Engineering an antibody Fv against Paenibacillus phosphoglycerate mutase

The target is phosphoglycerate mutase from Paenibacillus: MNFREAKLKVYKDIYYSFPDGESTISAQGRAIKTIVKILNEYREKKIVIGTHGDIMTLILNYFNNQFDFEFWESTSMPDIYKLEFKNHELKEVKRLWLE

The starting Fv, numbered sequentially along each chain, is: VH: QVQLQQSGAELVKPGASVKLSCKASGYTNKLDQFYWVKQRPGQGLEWIGEINLEKGKTNFNEKFKSKATLTVDKSSSTAYMQLSSLTSEDSAVYYCTRGRLLDYWGQGTLVTVSA VL: DIQMTQSPASLSVSVGETVTITCRASENLDDLVAWYQQKQGKSPQLLVYAADNLEDGVPSRFSGSGSGTQYSLKINSLQSEDFGSYYCQHYTSRHSTFGGGTKLEIK

The predicted pose of the binder on its target:
Amino acid sequence: MNFREAKLKVYKDIYYSFPDGESTISAQGRAIKTIVKILNEYREKKIVIGTHGDIMTLILNYFNNQFDFEFWESTSMPDIYKLEFKNHELKEVKRLWLE
Amino acid sequence: QVQLQQSGAELVKPGASVKLSCKASGYTNKLDQFYWVKQRPGQGLEWIGEINLEKGKTNFNEKFKSKATLTVDKSSSTAYMQLSSLTSEDSAVYYCTRGRLLDYWGQGTLVTVSA
Amino acid sequence: DIQMTQSPASLSVSVGETVTITCRASENLDDLVAWYQQKQGKSPQLLVYAADNLEDGVPSRFSGSGSGTQYSLKINSLQSEDFGSYYCQHYTSRHSTFGGGTKLEIK
């Protein structure tokens, strides 16, 4: 099973994990716990977070299910996204990465 | 600021279908998702499912996957839930909500299934 | 699916008392737990999110706590407007579940 096929599988079944891996739901939970803590601690602040495209996609997916496997495929390495929040809700996503 | 206006009460016969609506007004946003919650009389809350406004992508509580159909009309910021093959177990108040933390709630729609 | 067990199912208490409501989950929730208040005839309202963060406008007599699989909502010095039903909810993924609820009645 190639990397793309493996990634699609974990997006289709969020409870699934490969041997020695972590399920999508588990990875997402850990990420969101951190994000909510940061948002709450740094209210009305601009925050820069370094992460992988996988984790960035899971964070976005948590707030809106349109950010799925196809979104993950569309990201580049590197990439930069600005997320705007109001009252712990995601209000805007803007890609800042330019060639 | 955000208001969710739900459709009026429904009195329906067993075996019928009903389509409920939830219109968002005031401050709206293309990243919105609508959530639906069921509450039987004197009982607790049950999450039914969600639908995103932009693409109409759904996610369901498995218990309701064959009972409920979710759609949206993006131009009017209105979400719809159709409940099919109604039984007395479907008699409940149905709420629509917005936000991942369910911090905006509609007033609820009472559905009564009666022979 | 993650199961949520809320206790007690009901309480009969007086104004001024302190109340604790508990919610247990079948697996770790990473603190992604919310608490809602529903007054009779009204829609639920968010009180607490991420286990211990108070929603803006909620009185400070409400507090949330817990981690892992067990979480609690505490109401200090209960007021007459606090009577109603309370629900916990996990929101750890695209699937979420409410606890069974706690009806808080005036003694």

All structures here are computer models, and their effects on binding are predicted, not measured.

The first mutant makes light-chain changes A50E and E55M in the starting design, our initial template. Ala50 grazes target Val36, and Glu55 has no stable contact. Predicted binding is essentially unchanged, so the template stays. Glu50 lies against target Val36 and hydrogen-bonds to His88, while Met55 brushes target Asn87, but these additions bring no evident gain.

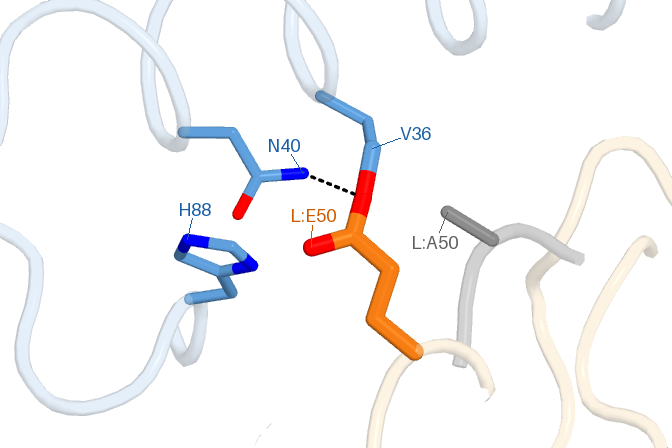
Light-chain A50E, with the old side chain in gray, the new in orange, and target Val36, Asn40 and His88 in blue. In every panel, a dashed line is a polar contact in that particular model; the text follows the consensus of the predictions, so the two can differ.

Next come heavy-chain R100P and light-chain Y49F. Arg100 rests on target Tyr62 and hydrogen-bonds to its backbone; Tyr49 touches target Val36 and His88 and bonds to Asn40. The pair is predicted to be neutral and is set aside. Both hydrogen bonds vanish, Phe49 keeps only target His88, and Pro100 meets target Tyr62 and Phe63. New packing may offset the losses.

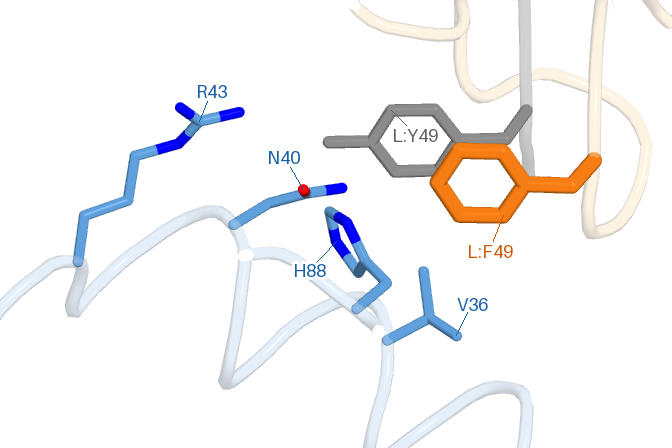
Light-chain Y49F beside target Val36, Asn40, Arg43 and His88.

Heavy-chain R100A replaces the same arginine at target Tyr62, now with light-chain R94H, which replaces one touching target Asn65. This mutant is predicted to boost binding and becomes the template. Ala100 fits against target Tyr62 and Phe63, while His94 touches target Ile14 and hydrogen-bonds to Asn61. Heavy-chain Gln33 and Glu50 gain bonds to target Asn65. Shedding long, charged side chains may let the loops settle closer, though neither change can be credited alone.

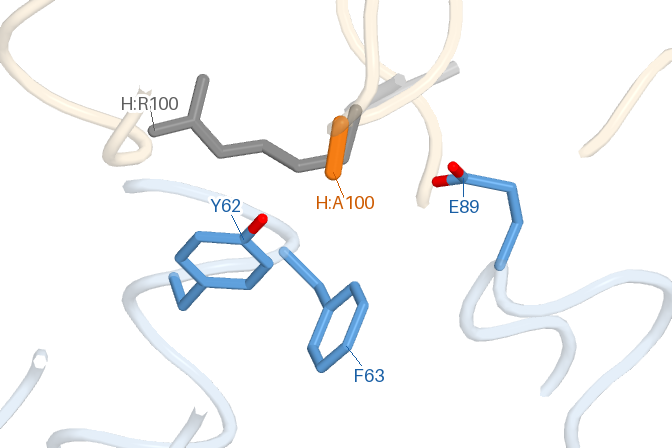
Heavy-chain R100A beside target Tyr62, Phe63 and Glu89.

Heavy-chain D32S and N52Y alter an aspartate near the like-charged target Glu89 and an asparagine hydrogen-bonded to target Asn65. Together they are predicted to diminish binding sharply, and both are dropped. Ser32 bonds to target Glu89 and Tyr52 to the backbone of target Asn65, but heavy-chain Leu31 loses target Phe67 and Val93. The bulky tyrosine may displace the neighboring loop, although the serine could also be responsible.

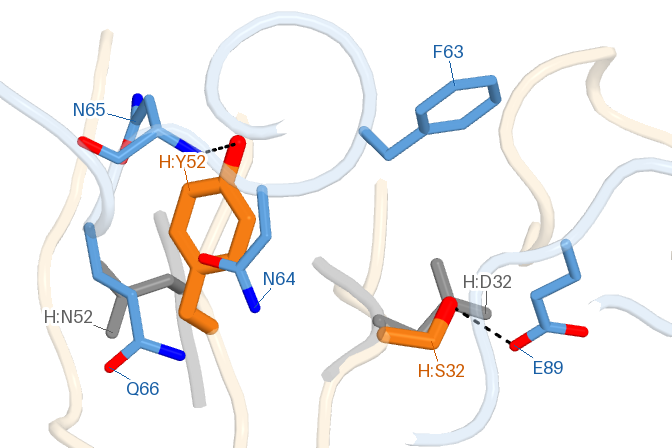
Heavy-chain N52Y and D32S with target Asn64, Asn65 and Glu89.

Light-chain T92K puts lysine where threonine touches target Ile25. The change is predicted to diminish binding and is discarded. Lys92 reaches target Ile25 and Gly29, but light-chain Ser93 loses its hydrogen bonds to target Asn61. A long, charged side chain probably suits this nonpolar spot poorly.

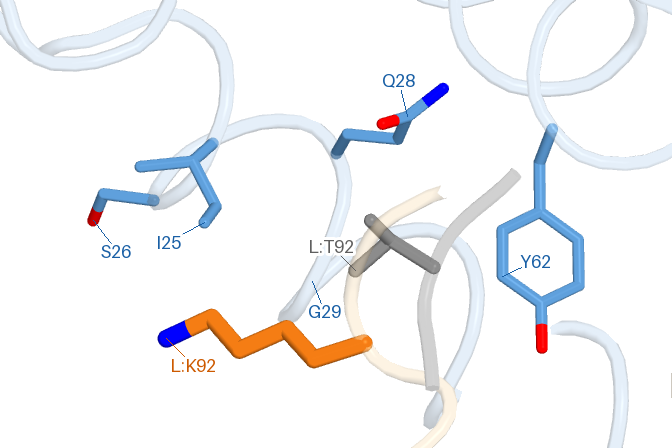
Light-chain T92K near target Ile25, Gln28 and Gly29.

Light-chain L29I alters a leucine with no lasting target contact. Modelled binding holds level, and leucine stays. Ile29 is also out of contact; nearby, light-chain Thr92 gains a hydrogen bond to target Gln28 while light-chain Ser93 loses those to target Asn61, perhaps an even trade.

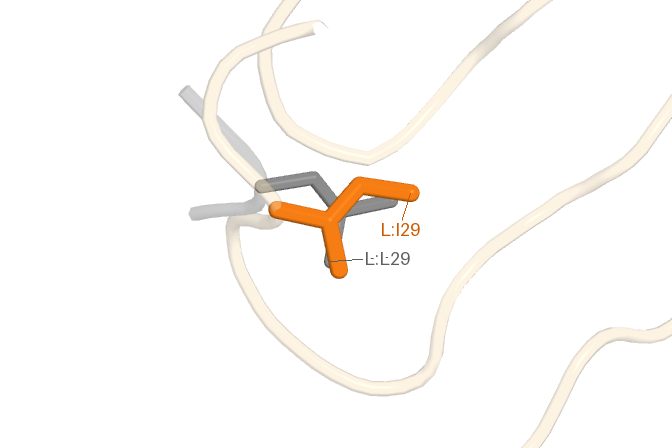
Light-chain L29I, with no target residue close enough to draw.

In heavy-chain Y35S and E54Q, the original residues only skim target Phe63 and Gln66, respectively. The mutant is predicted to bind much like the template, which is retained. Ser35 falls out of contact and Gln54 hydrogen-bonds to target Gln66. Such a bond may be worth little more than the bonds to water it replaces.

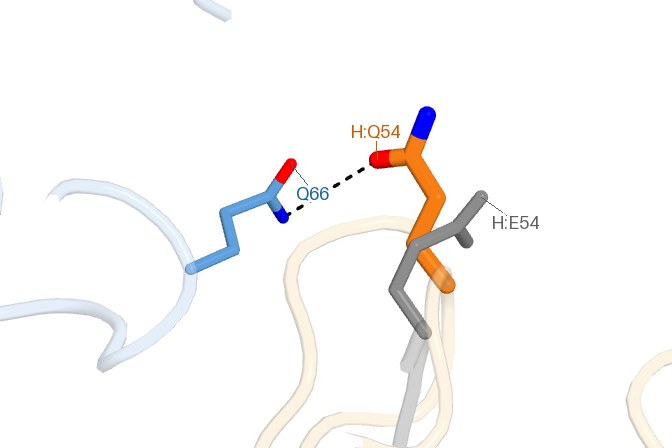
Heavy-chain E54Q beside target Gln66.

Heavy-chain N29S is paired with light-chain S93F. Asn29 touches target Lys91 and bonds to the Leu90 backbone; Ser93 touches target Tyr62 and bonds to Asn61. The combination is predicted to boost binding, and both changes enter the template. Ser29 bonds to the backbone of target Lys91, while Phe93 nestles among target Ile14, Thr24, Gln28, Leu58 and Asn61. Burial of the ring is a plausible cause, but its effect is not isolated.

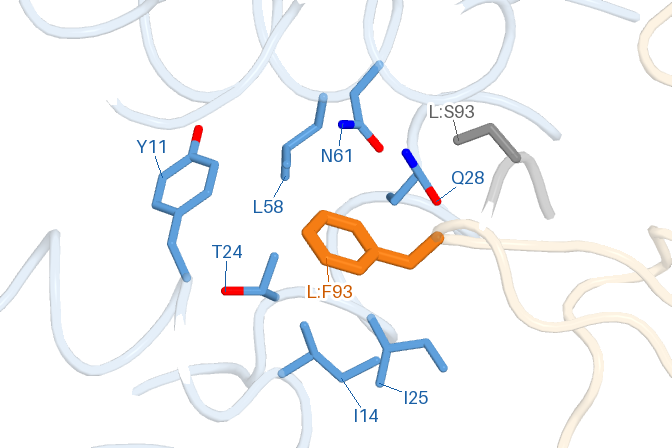
Light-chain S93F among target Tyr11, Ile14, Thr24, Gln28, Leu58 and Asn61, with the old binder laid onto the new pose.

Heavy-chain E54I and L101G follow. Glu54 grazes target Gln66, while Leu101 contacts target His88 and bonds through its backbone to Glu89. These changes are predicted to diminish binding and are not kept. Neither new residue holds a target contact, and heavy-chain Ala100 loses its backbone bond to target Glu89. Glycine may both remove packing and loosen the loop.

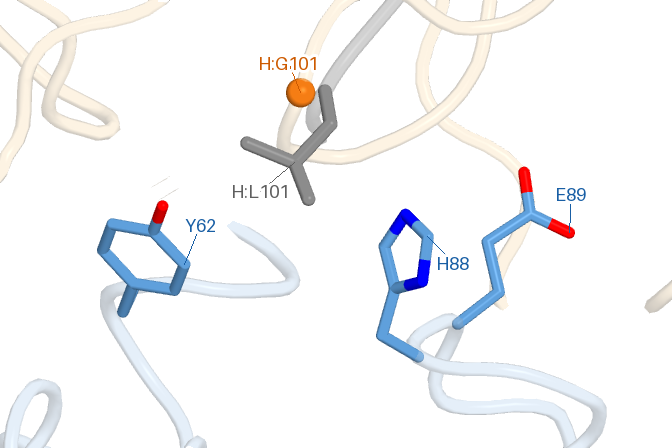
Heavy-chain L101G near target Tyr62, His88 and Glu89.

Light-chain D30A trims an aspartate lying against target Gly29. On its own, it is predicted to boost binding, and it joins the template. Ala30 touches target Ile25, light-chain Leu32 gains target Tyr62, and the light-chain Ala50 backbone bonds to target Lys33. A methyl group likely suits this nonpolar helical surface better than a carboxylate, which is costly to strip of water.

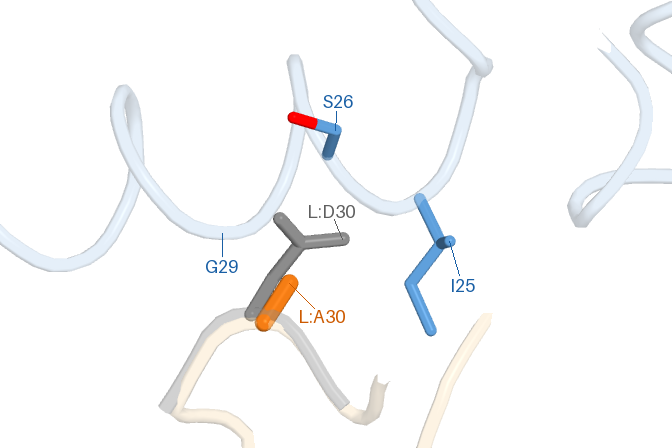
Light-chain D30A beside target Ile25, Ser26 and Gly29, with the old binder laid onto the new pose.

Light-chain L32N exchanges a leucine touching target Ile25, Gln28, Gly29, Ile32 and Tyr62 for a polar residue of similar size. It is predicted to diminish binding greatly, so leucine remains. Asn32 loses target Ile32 and scarcely reaches the others, suggesting that this patch depends on hydrophobic packing.

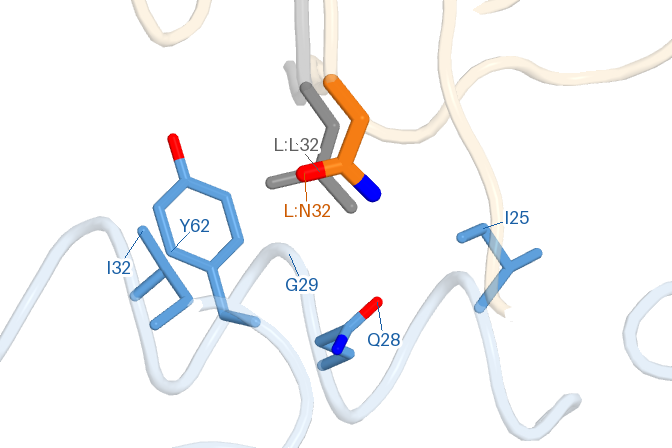
Light-chain L32N among target Ile25, Gln28, Gly29, Ile32 and Tyr62.

Another mutant combines heavy-chain L31F and K57I. Leu31 lies against target Phe67 and the strand from Leu90 to Val93; Lys57 bonds to target Asn65 and forms a salt bridge with Asp68. Predicted binding hardly moves, and the template stands. Phe31 covers less of the strand and Ile57 gives up the bridge, yet both keep the hydrogen bonds made by their backbones. A new bridge from heavy-chain Arg98 to target Glu89 may compensate.

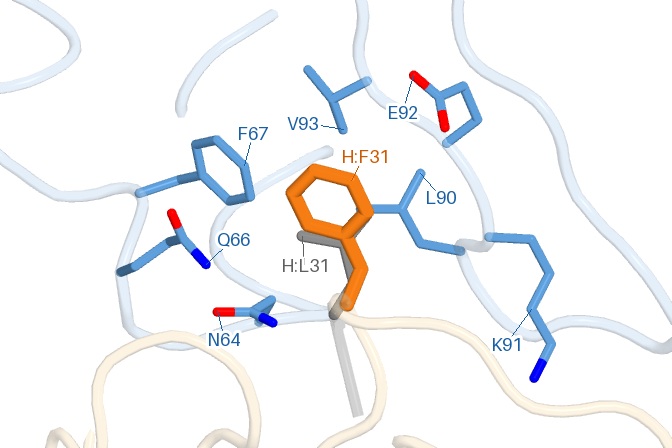
Heavy-chain L31F near target Asn64, Phe67 and Leu90 through Val93.

Light-chain T92I and H94R are tried together. Thr92 now touches target Ile14 and Ile25 and hydrogen-bonds to Gln28, whereas His94 no longer has a stable contact. The mutant is predicted to diminish binding and is rejected. Ile92 keeps the packing without the bond, light-chain Phe93 loses target Gln28, and Arg94 makes no lasting contact. The missing hydroxyl may matter, though the arginine could contribute.

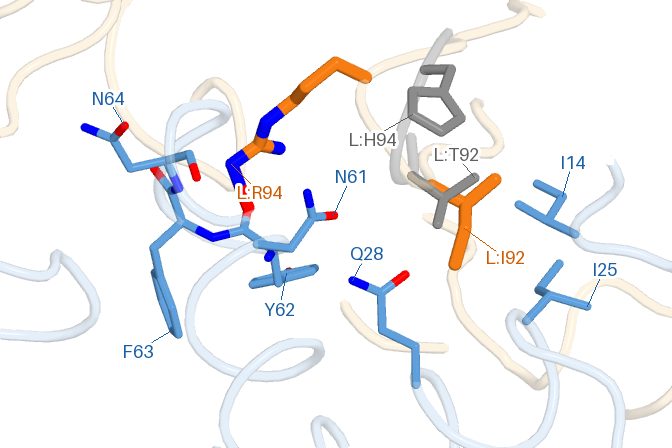
Light-chain T92I and H94R with target Ile14, Ile25, Gln28 and Asn61.

Heavy-chain L101H and light-chain Y49W replace residues resting on target Tyr62 and Val36, respectively. No real shift in binding is predicted, and neither is adopted. His101 touches and hydrogen-bonds to target Tyr62, and Trp49 adds target His88. Losses elsewhere, including the bridge from light-chain Asp56 to target Arg43, may cancel these gains.

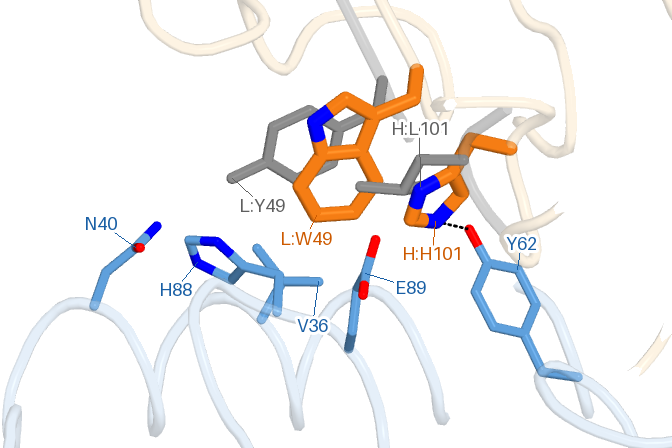
Light-chain Y49W and heavy-chain L101H with target Val36, Tyr62 and His88.

Heavy-chain Y27E and L31M alter a tyrosine against target Lys86 and Lys91 and the leucine beside target Phe67. Binding is expected to stay about the same, leaving the template in place. Glu27 forms a salt bridge with target Lys86, perhaps balancing one lost between heavy-chain Asp32 and target Lys91. Flexible, nonpolar Met31 reproduces the contacts of leucine.

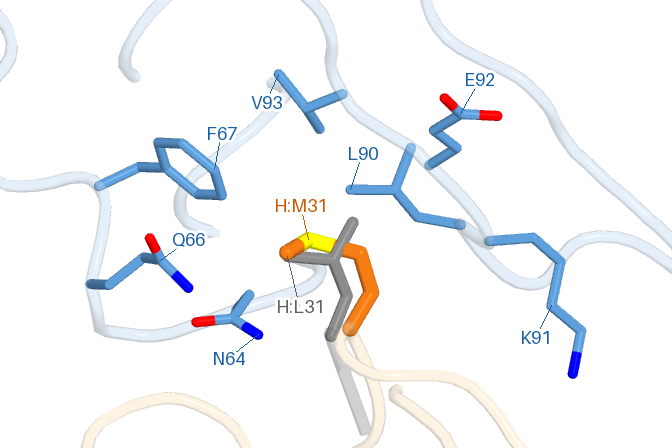
Heavy-chain L31M near target Asn64, Phe67 and Leu90 through Val93.

Heavy-chain N52L replaces an amide now hydrogen-bonded to target Asn64 and Asn65. The predicted effect on binding is negligible, and asparagine is kept. Leu52 leans on target Gln66, while heavy-chain Asp103 and light-chain Glu55 gain bonds to target His88. The amide's bonds thus seem replaceable, so their loss alone is unlikely to explain the D32S and N52Y result.

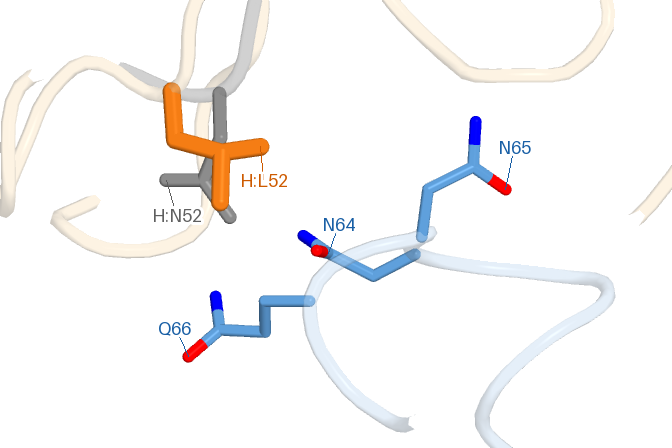
Heavy-chain N52L beside target Asn64, Asn65 and Gln66.

The best design carries heavy-chain N29S and R100A with light-chain D30A, S93F and R94H. Together they are predicted to boost binding greatly over the start, and the interface is modelled with confidence.

Its sequence is: VH: QVQLQQSGAELVKPGASVKLSCKASGYTSKLDQFYWVKQRPGQGLEWIGEINLEKGKTNFNEKFKSKATLTVDKSSSTAYMQLSSLTSEDSAVYYCTRGALLDYWGQGTLVTVSA VL: DIQMTQSPASLSVSVGETVTITCRASENLADLVAWYQQKQGKSPQLLVYAADNLEDGVPSRFSGSGSGTQYSLKINSLQSEDFGSYYCQHYTFHHSTFGGGTKLEIK

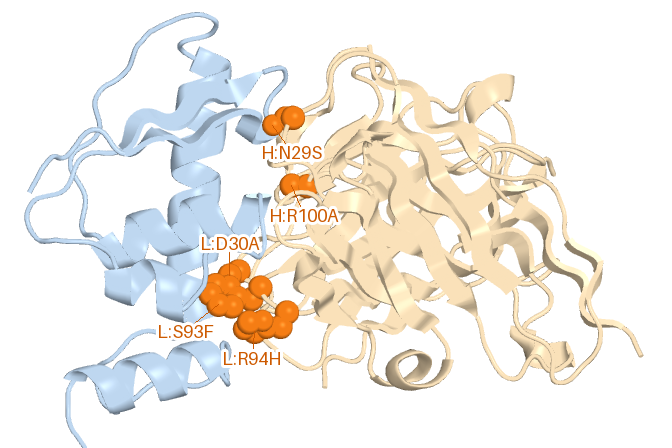
The final complex, with the target pale blue, the binder pale orange and side chains that differ from the start as orange spheres.

Against this target, the predictions favor nonpolar packing on the helical surface around Ile25 and Tyr62. The light chain supplies it with small Ala30, hydrophobic Leu32 and aromatic Phe93, while its Thr92 offers a hydroxyl to target Gln28. Small heavy-chain Ala100 and larger Leu101 cover target Tyr62 and bond through their backbones to target Glu89. The evidence is most direct at light-chain positions 30, 32 and 92, each changed singly.

Elsewhere, heavy-chain position 31 accepts several large nonpolar residues against target Phe67 and the nearby strand. Polar heavy-chain residues surround target Asn65, and light-chain aspartates pair with target Lys33 and Arg43, though extra polar contacts often bring no net gain. The predictions argue against aspartate at light-chain 30, a polar residue at light-chain 32 and lysine at light-chain 92. Less certainly, paired changes warn against glycine at heavy-chain 101, a bulky ring at heavy-chain 52 and arginine at light-chain 94.